# Side-chain replacements in a minibinder against a poly A polymerase head domain protein

The target was a poly A polymerase head domain-containing protein from Bacillota.

Target sequence: MVFFFSMKSYAKILIMKIKVFDELSEIYEKHGHSLYIVGGTSRDLLLHRPFTDLDFVSDATPEEEKAFLPEANYVFAKYGSIRLKRDGLEVDITTLREESDYIDHRHPLKIIFVRDLETDSLRRDFTINAIYLDKAYQIFDFHQGKADLEKRIIRFIGDPDKRIQEDPLRICRAERFARLLDFKLDAKTEEAIQRNRYLLKEIKPAKLDEEERKGWNRK

Starting minibinder sequence: SEEALRERDRAKILVDTAKWLAREFGVSRTEAVLELADQPRANGLGFYVQALFEVAEENGIDVRSLQ

Predicted starting complex, target first:
Amino acid sequence: MVFFFSMKSYAKILIMKIKVFDELSEIYEKHGHSLYIVGGTSRDLLLHRPFTDLDFVSDATPEEEKAFLPEANYVFAKYGSIRLKRDGLEVDITTLREESDYIDHRHPLKIIFVRDLETDSLRRDFTINAIYLDKAYQIFDFHQGKADLEKRIIRFIGDPDKRIQEDPLRICRAERFARLLDFKLDAKTEEAIQRNRYLLKEIKPAKLDEEERKGWNRK
Amino acid sequence: SEEALRERDRAKILVDTAKWLAREFGVSRTEAVLELADQPRANGLGFYVQALFEVAEENGIDVRSLQ
């Protein structure tokens, strides 16, 4: 929901986010690694939406990051994620990873760190959330996510039925993003949702309510 | 240079943002570009601002001499 943000306030926040990314990108490059903007951060930058958290990915592992970002929070490092504050902004940095073998319709059995963006993109839910921007803001887009942004379409990456069967809460995520962004579901995505909606009956009501409460800028 | 070409991709995103800001806040596109240039100029990032102004002019946004 947008209330009275001035153009000056918007511009200041945007430039601050750019500054944080640029500074961190330089640090990563100095240590032989790359940093990318991804997820809701890249999507919202391209849509010109107001303030979101900073979500980045890198080929650096948390163990490598300890050498040059010791101030980060490493509680979730076994999943490839670190967190830090910079200039008052919350920054999440995740090592590029592959996920496989879901259990309980929710959790992967295996996470493998990888070095390429396209493999990392396959674990992501929607095309519009899998657009990567590098240090020079060059776009890497493996699933036509930018085209879907322009057409205002919510589309699963990969086979929609398989994605839902891995995690039926993806139905709720798709419908939430469509509502909050005022986007439409892709036809094949919508059909897969209808076919698989029965799987939601197996999910505890509290988890369904939790997913509904998330904002558009949360993963 | 390759670095200069890479700076242009950031500038393209910023010019698109300026067009949106102008529409959203009812200001000129020039005014929006200048606002996006304000922080980098104050911090001595001259080539950053130069790339922004070059791309803005390529998009028909007049960013001629400022104080």

Every structure and effect described here was computed, and none has been confirmed by experiment.

1. The first mutant carried E35D, in helix 2 of the binder, where the glutamate had rested against target M7 and K8. It scored below the starting design, which remained the incumbent, the best design so far. The mutant could not be placed reliably on the target, so its contacts were unknown. Aspartate keeps the charge but is one methylene shorter, which suggested that reach mattered here.

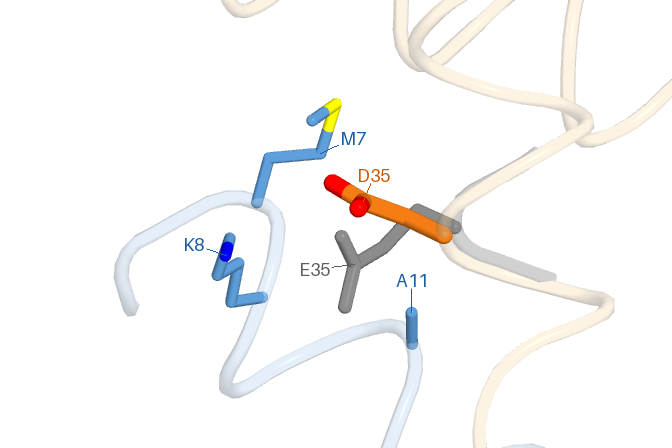
E35D beside target M7, K8 and A11, with the old side chain in gray, the new one in orange and target residues in blue. Dashes in these pictures mark polar contacts in a single prediction; a bond that most other predictions lack is treated as absent in the text.

2. Binder F25, at the end of helix 1, lay against target S6 and M7, and F25I exchanged its ring for a branched aliphatic group. The replacement was predicted to be very harmful and was dropped. No trustworthy model of the complex emerged. The interface, as it then stood, may have depended on the broad surface of the ring.

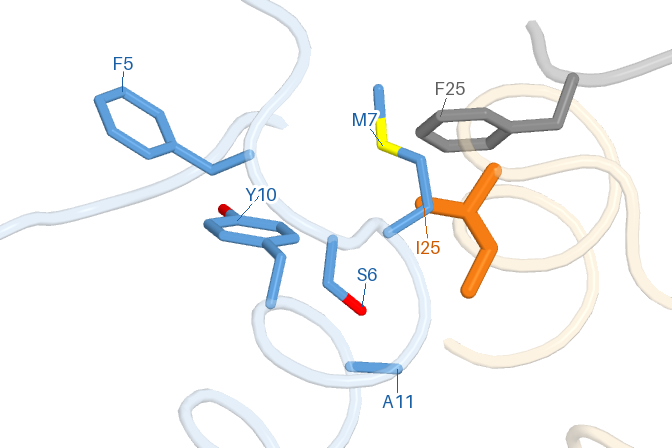
F25I with target F5, S6, M7, Y10 and A11.

3. F25L put leucine in place of the same ring next to target S6 and M7. This mutant underperformed the incumbent in silico, though less severely than the isoleucine version, and F25 stayed. Its placement was again uncertain. Leucine generally suits a helix better than isoleucine does, which might explain the milder loss.

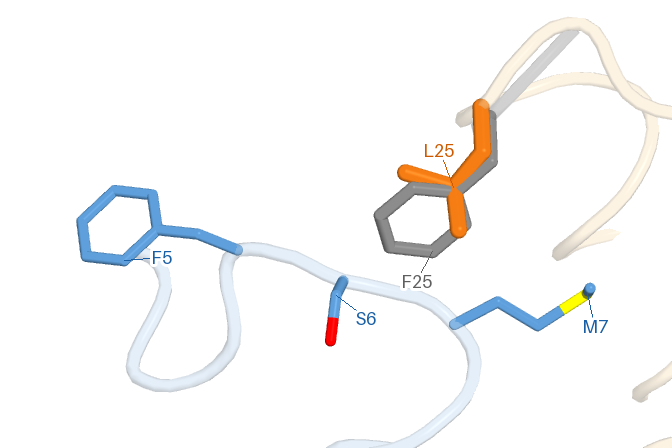
F25L with target F5, S6 and M7.

4. P40L replaced a proline in binder helix 2 that touched target I15. The mutant scored far above the starting design and became the incumbent. L40 kept the contact with I15, and binder L36 and N43 now met that target residue too. Proline lacks the amide hydrogen needed for regular helical bonding, so leucine probably let helix 2 settle along the target while supplying a good nonpolar partner for I15.

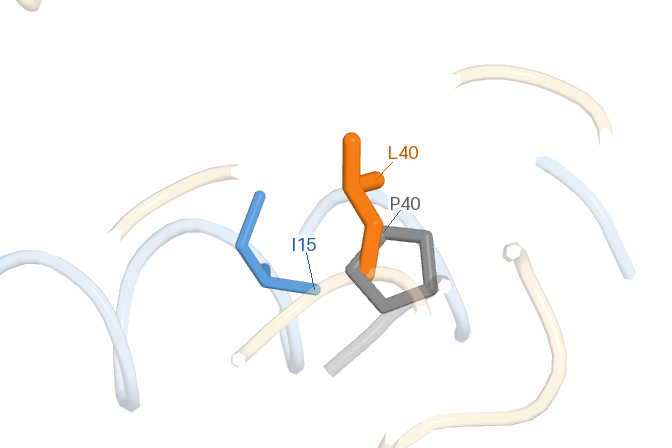
P40L beside target I15.

5. With L40 in place, E35R reversed the charge of the binder side chain lying against target M7 and K8. It was predicted to destabilize the complex greatly, and the glutamate was retained. R35 touched only M7, and binder N43 lost its contact with target K19. A plausible cause was that a long, positive side chain fitted poorly beside the positive K8 and disturbed the seating of helix 2.

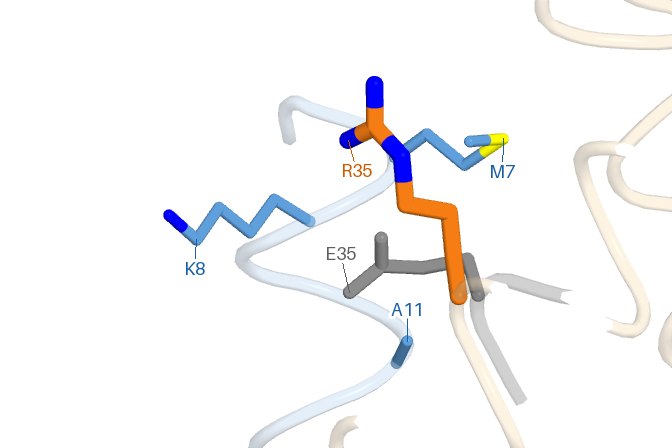
E35R with target M7, K8 and A11.

6. Near the start of helix 1, binder R6 leaned on A136 in a target loop. R6Q, which shortened the side chain and removed its charge, scored level with the incumbent and was not carried forward. Q6 still reached A136, so that contact apparently did not require arginine.

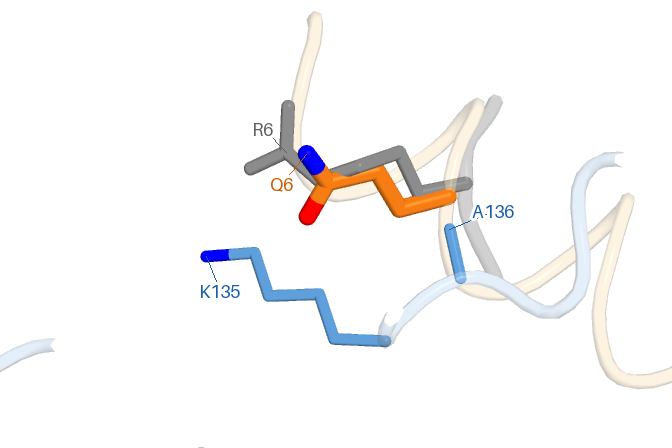
R6Q near target K135 and A136.

7. D9N turned a carboxylate in binder helix 1 into an amide, at a position that had only grazed target A136. By the model, this mutant was more likely to bind, and it took over as the incumbent. N9 formed a hydrogen bond to the backbone of target A136 and lay against target Y137. Elsewhere, binder E2 gained a salt bridge with target K135 while approaching the like charge of target E29, and binder R10 lost a hydrogen bond to the K135 backbone. Unlike aspartate, asparagine can donate a hydrogen bond to a backbone carbonyl, and this was a likely source of the gain.

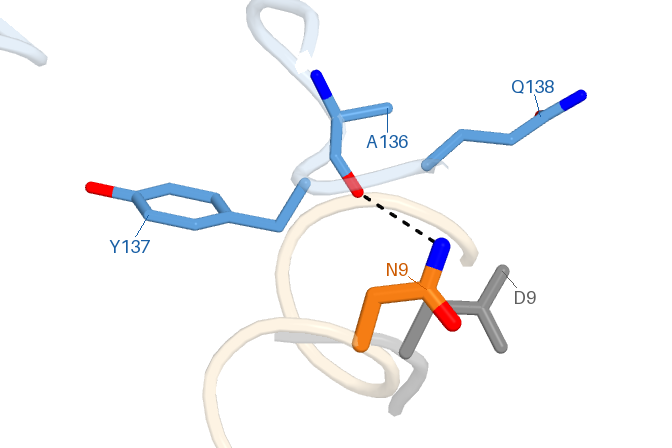
D9N with target A136, Y137 and Q138.

8. Binder L14, in helix 1, made only glancing contact with the target's L14, I15 and I18. L14Y set a larger, aromatic side chain over this nonpolar patch. The mutant scored far below the incumbent and was discarded. Y14 pressed against target I18, but binder N9 lost its hydrogen bond to target A136, and binder E2 no longer engaged target K135 or sat close to E29. The tyrosine may have been too bulky, shifting helix 1 away from the target loop.

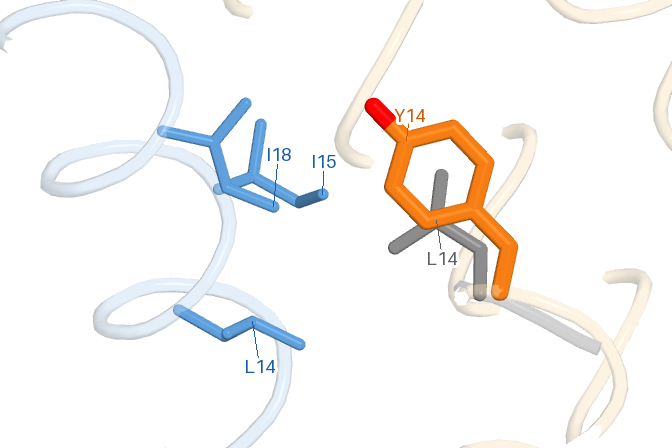
Binder replacement L14Y with target L14, I15 and I18.

9. W20F reduced the size of an aromatic residue in binder helix 1 that lay against target Y10 and H48. The replacement was predicted to be harmless but offered no advantage, so W20 stayed. F20 kept both partners, although the salt bridge between binder E2 and target K135 disappeared. A single ring seemed sufficient for this site, and the salt bridge seemed to count for little.

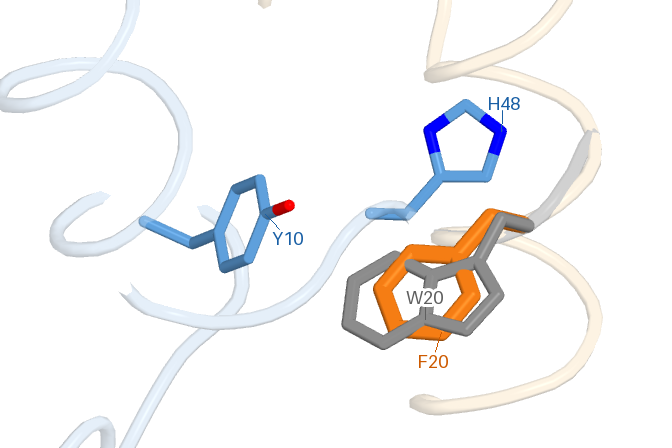
W20F beside target Y10 and H48.

10. In the incumbent, binder R6 now touched target K135 and A136 and formed a hydrogen bond to the K135 backbone, with the two positive charges close together. R6T substituted a small, neutral residue. The mutant performed about as well as the incumbent in silico and was not adopted. T6 retained only the contact with A136. Either the lost contacts were worth little, or relief from charge repulsion made up for them.

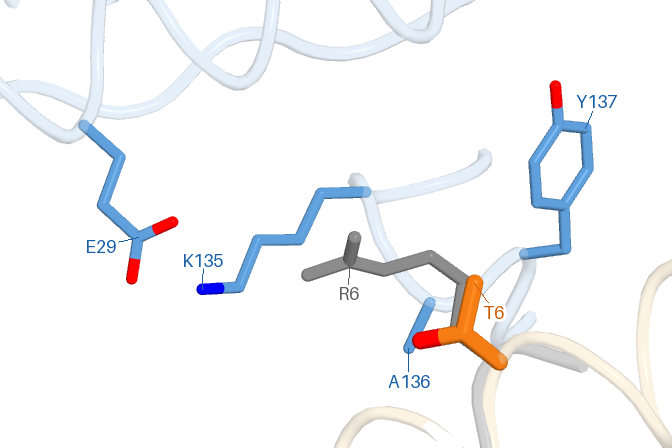
R6T with target E29, K135, A136 and Y137.

11. E35Y placed an aromatic ring where the binder's glutamate met target M7 and K8. By the model, the mutant was much less likely to bind, and the incumbent stood. Y35 touched both residues and added target A11, yet binder N43 parted from target K19, as it had with arginine. The wider local contact apparently could not offset the added bulk or the loss of negative charge near K8.

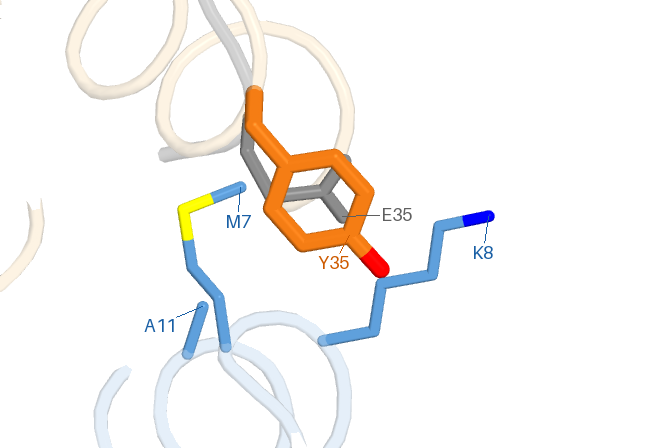
E35Y with target M7, K8 and A11.

12. Binder E31, in helix 2, only brushed target M7. Shortening it through E31D was predicted to leave the stability of the complex essentially unchanged, and the replacement was not kept. D31 remained just as marginal to M7, consistent with a position at the rim of the interface.

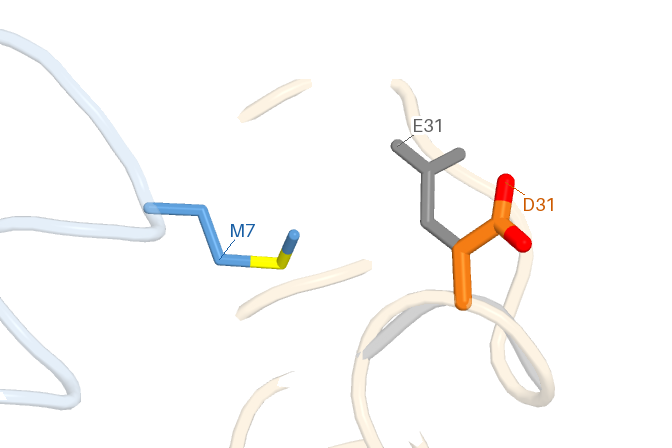
E31D near target M7.

13. E35D was tried again, now alongside L40 and N9, with the binder's glutamate still resting on target M7 and K8. The mutant underperformed in silico and was set aside. D35 kept both contacts and formed a salt bridge with K8. Binder L14 gained contact with target I18, while binder N43 lost target K19. Since arginine and tyrosine had broken that same distant contact, glutamate probably offered the length and shape that kept helix 2 seated. Negative charge alone did not appear to be enough.

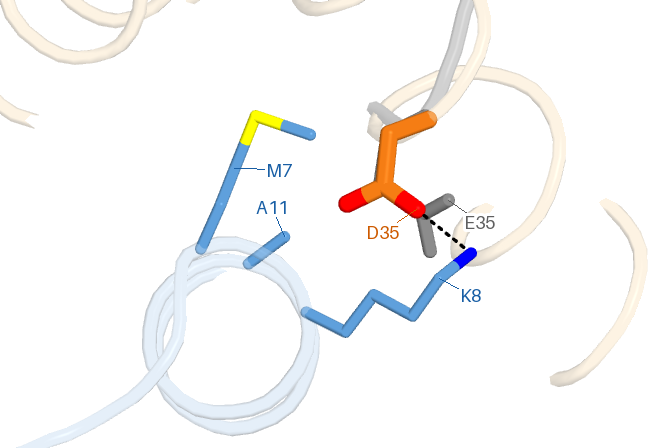
E35D shown with target M7, K8 and A11.

14. Binder E2, at the beginning of helix 1, lay against target K135 and formed a salt bridge with it, but was also near the negative target E29. E2F made the position large and nonpolar. The mutant scored on a par with the incumbent, which was retained. F2 found no lasting partner on the target, while binder R6 gained contact with target Y137. The attraction and repulsion felt by the glutamate may have roughly cancelled.

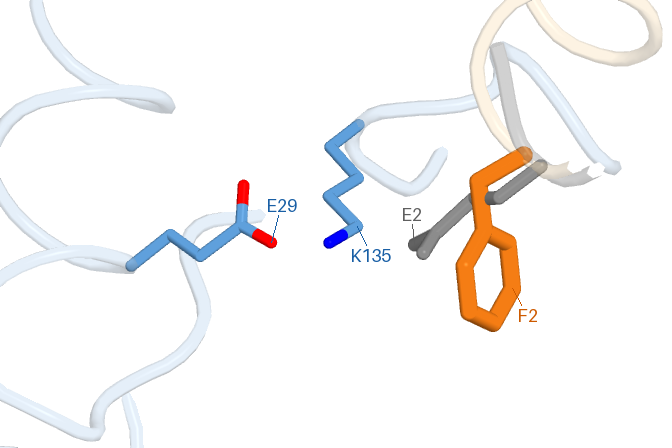
E2F with target E29 and K135.

15. Q50E added a negative charge to binder helix 3, where the glutamine had no persistent contact with the target. By the model, binding was neither more nor less likely, and Q50 stayed. E50 also remained clear of the target. Binder R6 gained a hydrogen bond to the backbone of target D22, a remote change that the contacts at position 50 did not explain.

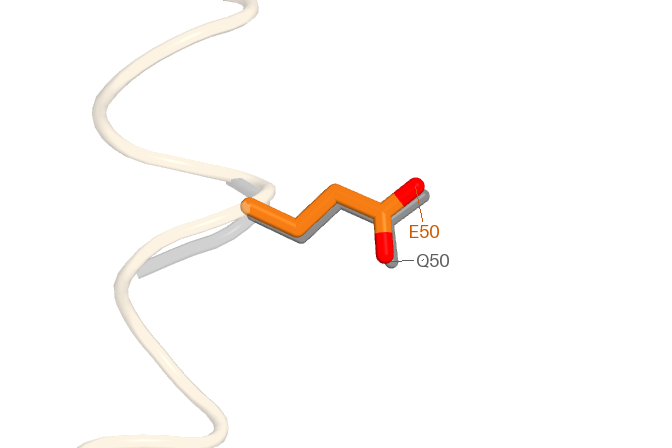
Q50E, with no target residue near enough to be drawn.

16. In the middle of helix 1, binder T17 rested on target L14. T17I kept the branched shape but removed the hydroxyl group. It was predicted to be neutral and was not carried forward. I17 touched the same target leucine, which suggested that extra nonpolar surface found little more to cover.

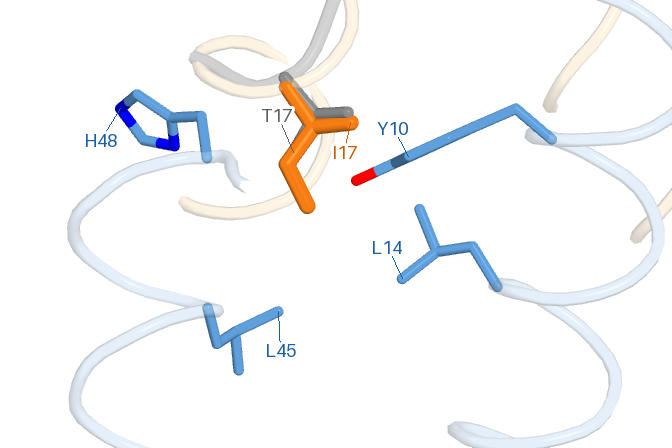
T17I with target Y10, L14, L45 and H48.

17. Binder R10, in helix 1, formed a salt bridge with target D22 and lay against target Y137. R10L exchanged it for a shorter, uncharged side chain. The replacement was predicted to stabilize the complex, and the mutant became the incumbent. L10 gave up the salt bridge, kept Y137 and gained target I18. Binder T17 meanwhile traded its contact with target L14 for a hydrogen bond to target H48. Exposed salt bridges often contribute little because water competes for both charges, so covering I18 and Y137 with leucine was probably worth more.

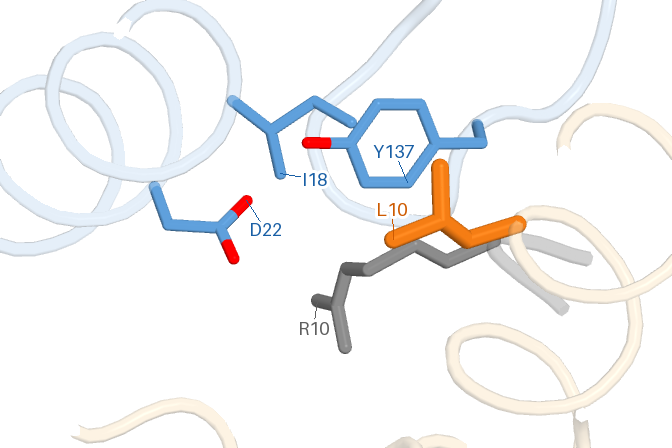
R10L with target I18, D22 and Y137.

18. F25I was repeated on the incumbent carrying N9, L10 and L40, in which the binder's ring still met target S6 and M7. This time it was predicted to be harmless, though without benefit, and F25 was kept. I25 touched only M7, and binder L21 lost its own contact with that residue. These contacts did not explain the contrast with the large penalty in the starting design. Better anchoring elsewhere may have made the ring dispensable.

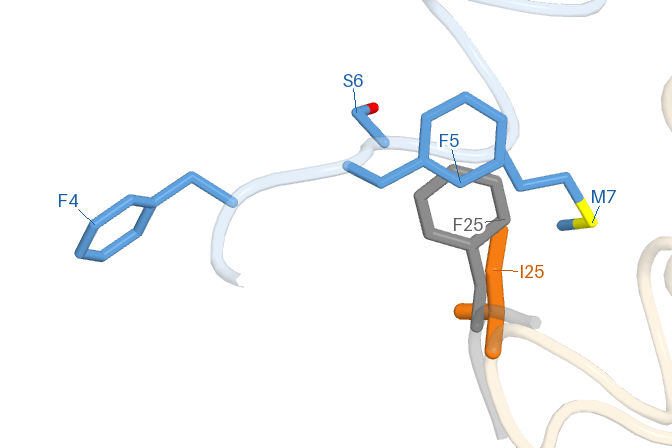
F25I with target F4, F5, S6 and M7.

The best design overall was mutant 17, which carried D9N+R10L+P40L. It scored far above the starting design, and its interface was predicted with confidence.

Final sequence: SEEALRERNLAKILVDTAKWLAREFGVSRTEAVLELADQLRANGLGFYVQALFEVAEENGIDVRSLQ

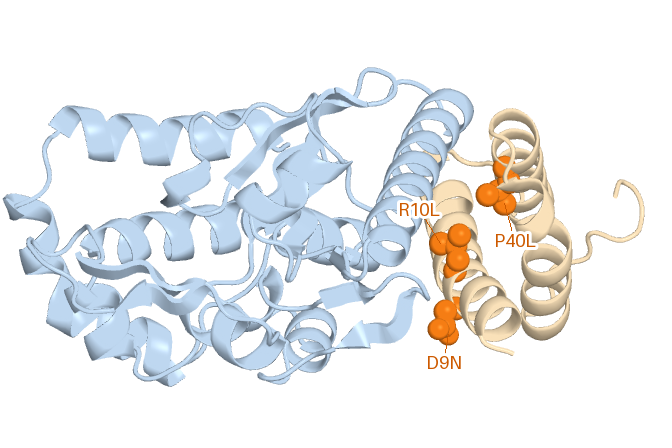
The whole final complex, with the target in pale blue, the binder in pale orange and the side chains of D9N+R10L+P40L as orange spheres.

Against this target, the predictions favored a binder that laid two helices over a largely nonpolar surface. On helix 2, the largest gain came from leucine in place of proline at position 40, where it joined binder L36, Q39 and N43 around target I15. Glutamate was preferred at position 35, beside target M7 and K8. On helix 1, the predictions favored a neutral amide at position 9 for the backbone of target A136, and a nonpolar side chain at position 10 for target I18 and Y137. Either aromatic residue tried at position 20 served target Y10 and H48, and phenylalanine was the safest choice at position 25, next to target S6 and M7. Binder I13, L21, V27, L45 and Y48 also lined the modelled interface but were never varied.

The predictions disfavored proline at binder position 40, tyrosine at 14, and a shorter, positive or aromatic residue at 35. Removing the ring at 25 was costly in the starting design, although isoleucine was tolerated in the final one. The replacements tried at positions 2, 6, 17, 31 and 50 made little difference, and neither an added salt bridge nor a wider set of contacts was by itself a sign of better predicted binding.